# Designing a minibinder against an IclR-type helix-turn-helix protein

The target is an HTH iclR-type domain-containing protein from Betaproteobacteria, possibly just one domain of it.

Target sequence: MNQIYLRYLVLAEALRKSNIDLSGIDDVGKKLLEAIAIRSAQGQPLVVTQTMELSDIASPATIHRRIGILLKAGLIQVQQTEQNQKIKFLVPTQMSIDYFDKLGKLMTSAMRT

Starting binder, 69 residues: SRLEEKMLKIIDKYGKTPEIREALIRAARIYIEDAEEFELDEESRELQEEIAMEFFMYHVKRIIKKLSQ

The predicted pose of the binder on its target:
């Protein structure tokens, strides 16, 4: 398995065959969670007002509903600073980190074949 | 609800024409229904209502800009 596109195809098949999933979370919700997690990992967590501008993910109305779903599912949480309680940062919870860790381990394992 | 009362005050303040008022009412309904659906404990409920208000105000600004000139 020497060509990079073949490694991608093997990985994609392994992901489809896994039962690793976020019950009750649709594609828009998953994209939003990924954006939140990436920004948090970069040390630049998304502010709630910034999510309104993620038009490549969904409309503001759809994003609002998905924020609610992710909060209720325990996949994201809000953090505020002592200096400015009006600014609401969205960050992943340990539940989300565990989900992404499972996917990462699957990817590592699948690429060894 | 307290969220509904706050949004009605905004609608009354900025809904100066029937067209603007109806657009604001439609936007408010979306965010009220979503916030009420995800009601949790009291602290989480307040947070959800604050988020809903932020999204509503985003639409208020856009509606006024679009329909006022």
């Amino acid at each position: 398995m020497n060509q990079i596109y073949l490694r991608y195809l093997v990985l994609a098949e392994a992901l489809r065959k896994s039962n690793i999933d976020l019950s009750g979370i649709d594609d828009v919700g998953k994209k939003l969670l990924e954006a939140i997690a990436i920004r948090s990992a970069q040390g630049q967590p998304l502010v709630v007002t910034q999510t309104m501008e993620l038009s490549d993910i969904a409309s503001p109305a759809t994003i609002h509903r998905r924020i609610g779903i992710l909060l209720k599912a325990g996949l994201i949480q809000v953090q505020q600073t002592e200096q400015n309680q009006k600014i609401k940062f969205l960050v992943p919870t340990q539940m989300s980190i565990d989900y992404f860790d499972k996917l990462g381990k699957l990817m590592t394992s699948a690429m060894r074949t | 609800s307290r969220l509904e009362e706050k949004m009605l005050k905004i609608i009354d303040k900025y809904g100066k024409t029937p067209e603007i008022r109806e657009a604001l009412i439609r936007a408010a309904r979306i965010y009220i229904e979503d916030a009420e659906e995800f009601e949790l404990d009291e602290e989480s409920r307040e947070l959800q209502e604050e988020i809903a208000m932020e999204f509503f105000m985003y639409h208020v600004k856009r509606i006024i800009k679009k329909l006022s000139q």

The site is mostly helical. Target V48, M52, P60, I63 and I67 form a hydrophobic patch beside H64, while R65, K72 and K88 supply positive charge. The binder faces this surface with helix 2, helix 3 and the loop between them.

All structures and binding effects here are computed, not measured. Each variant is built on, and compared with, the best design so far, called the template. Edits always refer to binder residues.

## 1. E39A+L40I

Judged against the template, the E39A+L40I variant's predicted hold on the target is firmer. Both edits lie in the loop. Position 39 makes no lasting target contact as glutamate or alanine, and I40 rests against target K72 just as leucine does. Nearby, binder F38 gains contact with target R65, while binder I51 eases away from target V48.

The altered loop may seat the end of helix 2 better, but neither edit can be credited alone. Both enter the template.

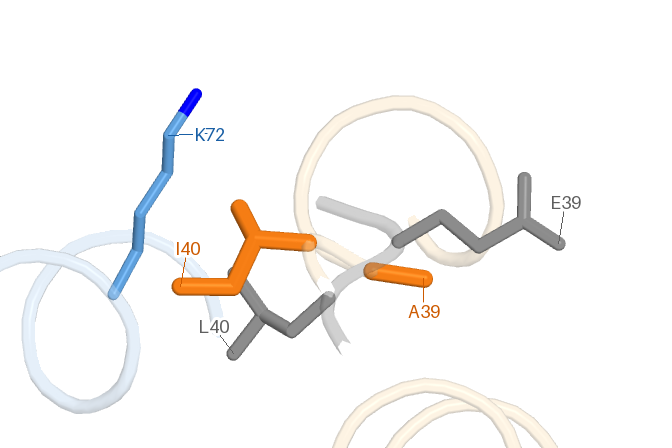
E39A+L40I near target K72, with old side chains in gray, new ones in orange and target residues in blue. Only one of the repeated predictions is pictured each time, with dashes for its possible hydrogen bonds; only those that persist from model to model count as bonds in the text.

## 2. D34E+A35S

The D34E+A35S variant is predicted to bind the target worse. On helix 2, binder D34 lies against target H64 and R65 and forms a salt bridge with the arginine. E34 keeps the packing but trades that bridge for a hydrogen bond to H64. Serine at 35 gives up alanine's faint touch on the same histidine.

Glutamate's extra methylene may misplace the charge, although the serine could also contribute. The template is unchanged.

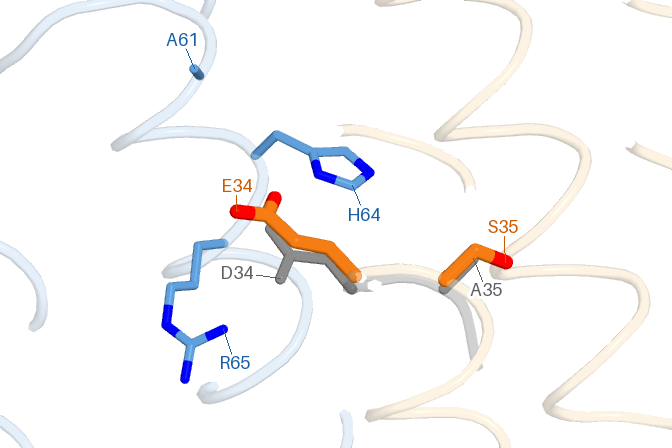
D34E+A35S with target A61, H64 and R65.

## 3. K6R+H59S

Once K6R+H59S is introduced, the binder is expected to bind more tightly. Neither position 6 on helix 1 nor position 59 on helix 3 has a stable target contact, before or after, so the contacts do not explain the gain. Both edits are carried forward alongside E39A+L40I.

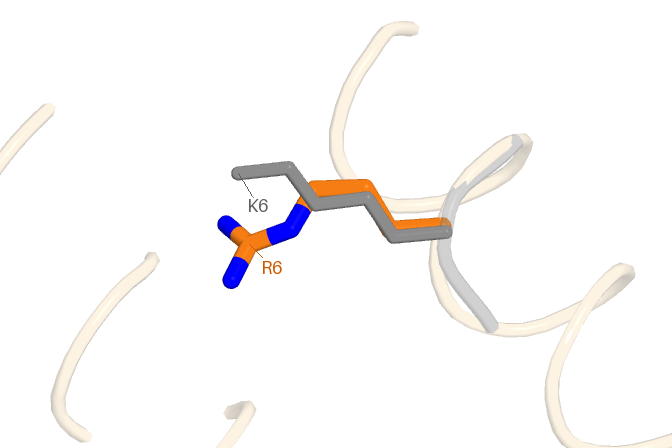
K6R, with no target residue close enough to draw.

## 4. I20E+I25L

The predicted binding outlook for I20E+I25L is neutral. These helix 2 positions stay clear of the target in both designs, which may be why even exchanging a hydrophobic side chain for a charged one matters little. Neither edit is kept.

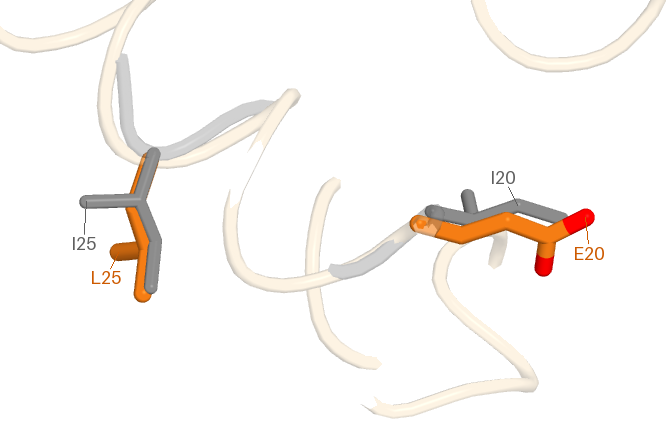
I20E+I25L, with no target residue in drawing range.

## 5. L8M+L24M

Against the template, L8M+L24M likely ties on predicted binding. Position 8 on helix 1 and position 24 on helix 2 form no persistent target contacts with either side chain. Methionine preserves leucine's hydrophobic character and plausibly fills the same role. The template keeps its leucines.

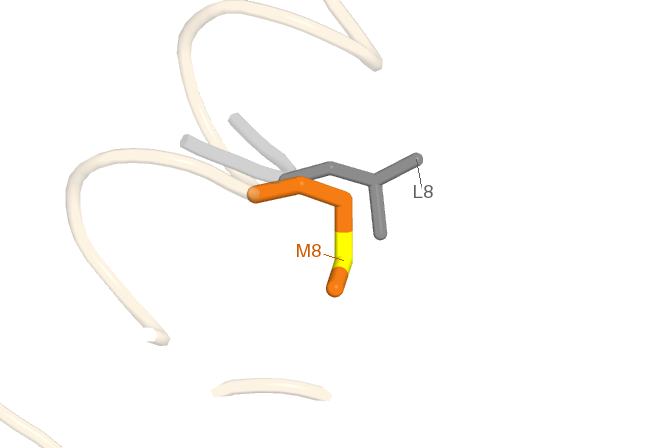
L8M, with no target residue near enough to show.

## 6. I10V+R62Q

In silico, the I10V+R62Q variant's computed affinity is on par with the template's. One edit trims a side chain on helix 1, and the other removes a charge from helix 3. Neither position steadily engages the target before or after, and the edits are set aside.

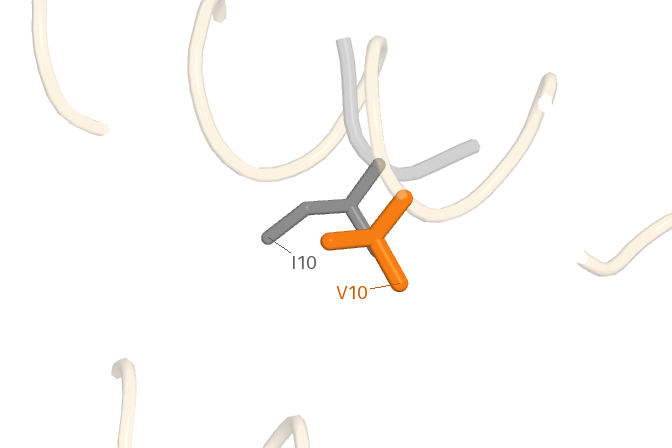
I10V, with no target residue close enough to appear.

## 7. I10V+I25L

Compared with the template, the I10V+I25L variant's modelled hold is neither firmer nor looser. These conservative edits on helices 1 and 2 again make no sustained target contact. Each has now tied in two different pairings, which suggests that each is simply tolerated. The template stays.

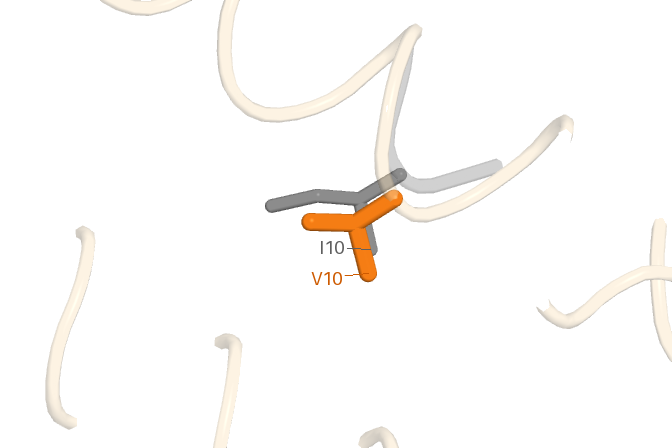
I10V in this variant, with no target residue within drawing distance.

## 8. E37D+F55V

For E37D+F55V, the prediction is much worse binding. Binder F55, on helix 3, spreads across target V48, M52, P60, I63, H64 and I67, whereas valine reaches only M52 and H64. On helix 2, D37 retains glutamate's salt bridge to target R65.

Binder I51 and R62 pick up contacts with target V48 and P60 respectively, but binder D34 leaves target H64, and binder E54 loses its bridge to target K88. An underfilled hydrophobic patch is the likeliest cause, though F55V is not tested alone. Both edits are dropped.

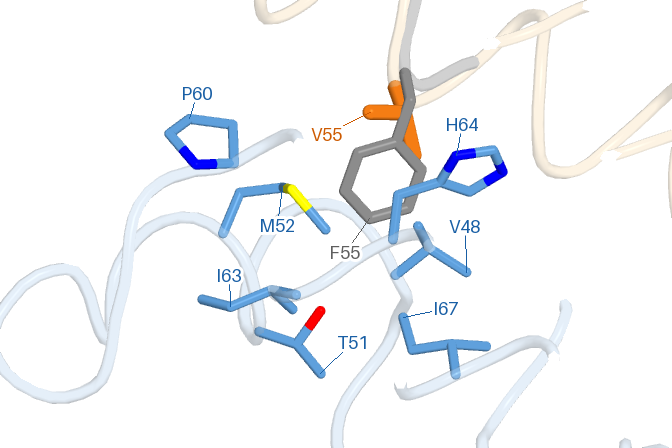
F55V with target V48, T51, M52, P60, I63, H64 and I67.

## 9. D34Y+I40E

With D34Y+I40E in place, the binder is expected to bind far more loosely. Y34 still lies against target H64 and R65, but a neutral ring cannot reproduce aspartate's salt bridge. In the loop, E40 keeps contact with target K72 and adds a salt bridge to it.

A new ion pair therefore does not guarantee a net gain. Both variants at position 34 lose its bridge to target R65 and fare worse, suggesting that this pairing matters, although each carries a second edit. Neither edit is retained.

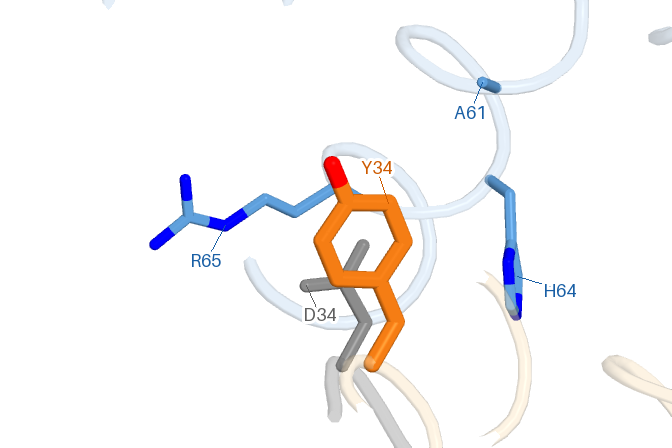
D34Y with target A61, H64 and R65.

## 10. Q48M+I51M

The computed binding outlook for Q48M+I51M is strongly negative. In the template, these helix 3 positions only graze the target. Binder M48 now presses against target H64, G68 and L71, with a backbone hydrogen bond to H64, and binder M51 meets target V48, H64 and I67.

Meanwhile, binder D34 loses target H64, and target K88 loses both its packing with binder L47 and its bridge to binder E54. The methionines may make room for themselves by displacing more useful interactions. The template stands.

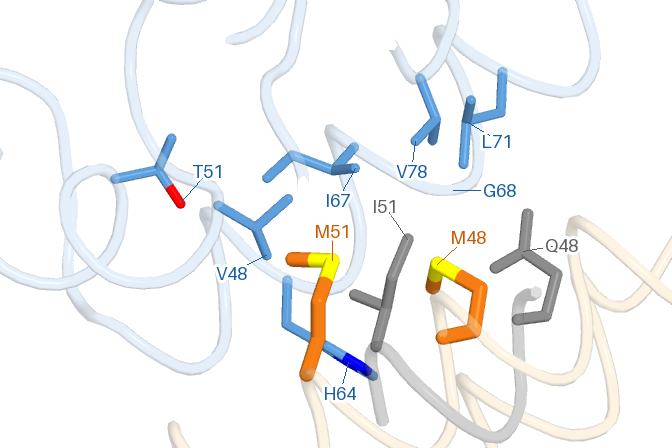
Q48M+I51M with target V48, T51, H64, I67, G68, L71 and V78.

## 11. L47F+Y58Q

Against the template, L47F+Y58Q likely loses heavily on predicted binding. Both positions are on helix 3. F47 keeps leucine's contacts with target V78 and K88 and adds L71. Q58 keeps target M52 but loses P60, whose ring is a natural partner for an aromatic side chain.

Binder I51 and E54 gain some packing, yet the E54 bridge and binder E50's packing with target K88 disappear, as does binder D34's contact with target H64. Added bulk at one end and a missing ring at the other may shift the helix. The edits are discarded.

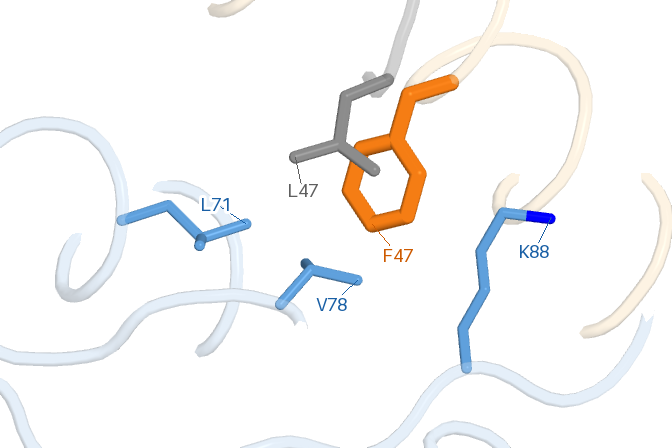
L47F with target L71, V78 and K88.

## 12. L47A+Y58F

The L47A+Y58F variant's computed affinity declines sharply relative to the template. F58 preserves tyrosine's contacts with target M52 and P60, but A47 only brushes target V78 and no longer reaches K88. Binder E50 also loses its bridge to that lysine, while binder I51 gains target V48 and I67.

The contacts point toward the shortened side chain at 47, though a role for the tyrosine hydroxyl cannot be excluded. Neither edit goes forward.

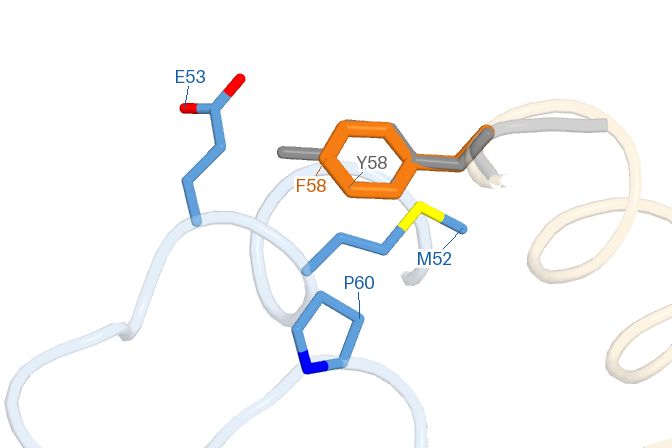
Y58F with target M52, E53 and P60.

## 13. I40F+E50L

Judged against the template, the I40F+E50L variant's predicted hold is looser. F40 sits against target K72 as isoleucine does. On helix 3, L50 still touches target K88 but cannot form glutamate's salt bridge. Binder L47 also loses that lysine, while binder I51 gains target I67.

Hydrophobic contact seems a poor substitute for charge pairing here, although the bulkier loop residue may share the cost. The template is unchanged.

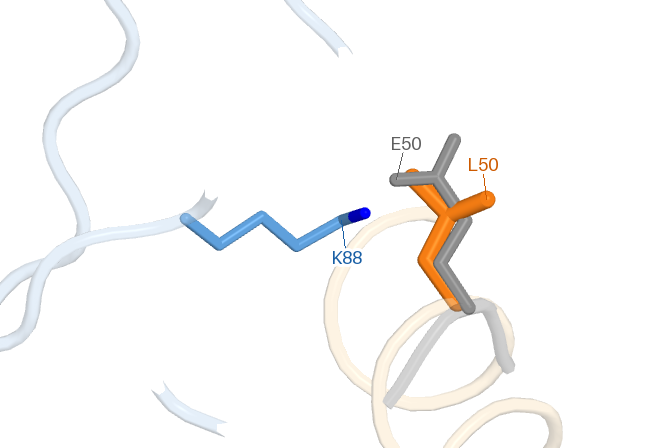
E50L with target K88.

## 14. A52Q+F55V

The A52Q+F55V variant is predicted to bind far worse. On the template's helix 3, A52 skims target H64 and F55 covers the hydrophobic patch. The variant cannot be placed reliably on the target, so its contacts are unknown.

This second large loss involving F55V supports a need for the ring, though glutamine at 52 could also crowd the interface. Both edits are left behind.

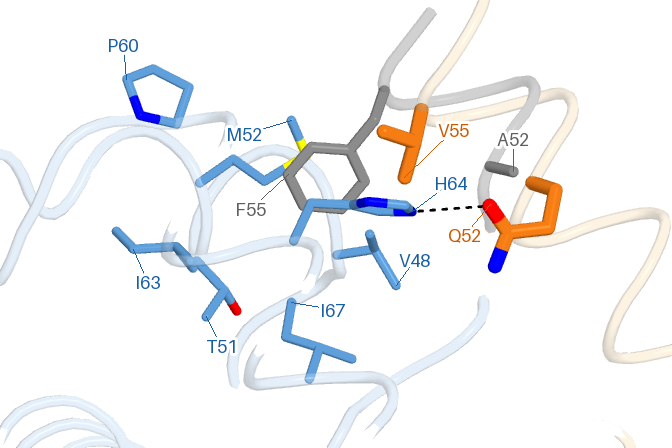
A52Q+F55V with target V48, T51, M52, P60, I63, H64 and I67.

## 15. A52Y+Y58I

Once A52Y+Y58I is made, the binder is expected to bind much more loosely. A large ring replaces the alanine beside target H64, and isoleucine replaces the tyrosine lying on target M52 and P60. No dependable bound arrangement emerges, so crowding and lost aromatic packing remain conjectures. The template stays as it is.

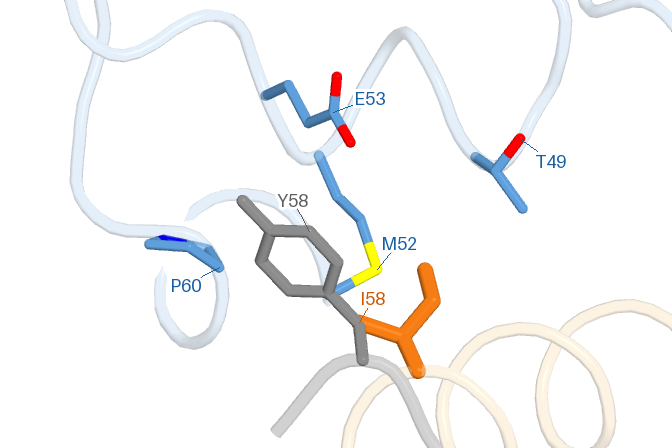
Y58I with target T49, M52, E53 and P60.

## 16. F38I+Q48M

The modelled binding outlook for F38I+Q48M is strongly negative. On helix 2, I38 keeps phenylalanine's contacts with target G68, I69 and K72 but loses R65. Binder M48 settles against target G68, where glutamine only grazes G68 and L71.

These modest changes do not fully explain so large a drop. Q48M appears in two strongly disfavored variants, which makes it suspect without isolating its effect. Neither edit is adopted.

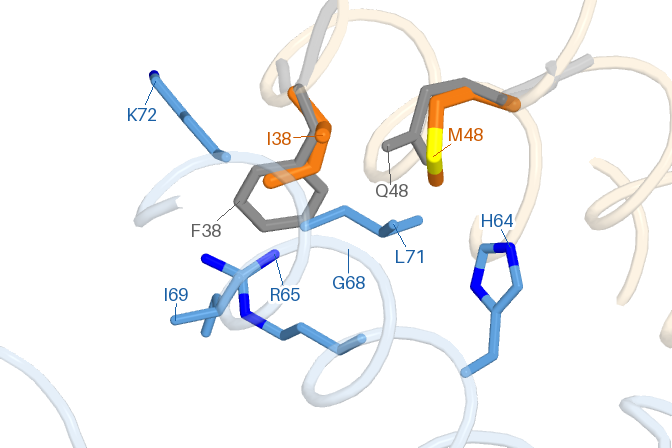
F38I+Q48M with target H64, R65, G68, I69, L71 and K72.

## What this target wants from a binder

The best design overall is variant 3, carrying K6R+E39A+L40I+H59S. It is predicted to bind far better than the starting binder, and its interface is modelled with confidence.

Final sequence: SRLEERMLKIIDKYGKTPEIREALIRAARIYIEDAEEFAIDEESRELQEEIAMEFFMYSVKRIIKKLSQ

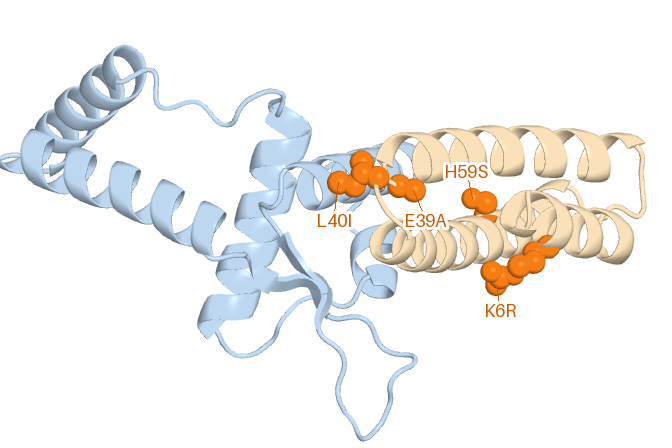
The final complex, with the target in pale blue, the binder in pale orange and side chains that differ from the start as orange spheres.

Because the edits come in pairs, preferences at single positions are inferences. The predictions favor aromatic side chains across the target's helical surface: binder F55 on the hydrophobic patch, Y58 on target M52 and P60, and binder F38 on target R65, G68, I69 and K72. Binder Y31 contacts target A61 and H64, but is never varied.

Around these rings, the predictions favor acids facing the target's positive charges: binder D34 and E37 at target R65, and binder E50 and E54 at target K88. Medium-sized aliphatic residues complete the interface, with binder I40 on target K72 and binder L47 on target V78 and K88.

The predictions disfavor replacing the rings at binder positions 38, 55 and 58 with nonaromatic side chains, giving up the salt bridges at 34 and 50, resizing L47, or putting longer or bulkier hydrophobic side chains at 48, 51 and 52. New contacts are not expected to pay when they come at the expense of the existing packing and charge pairs.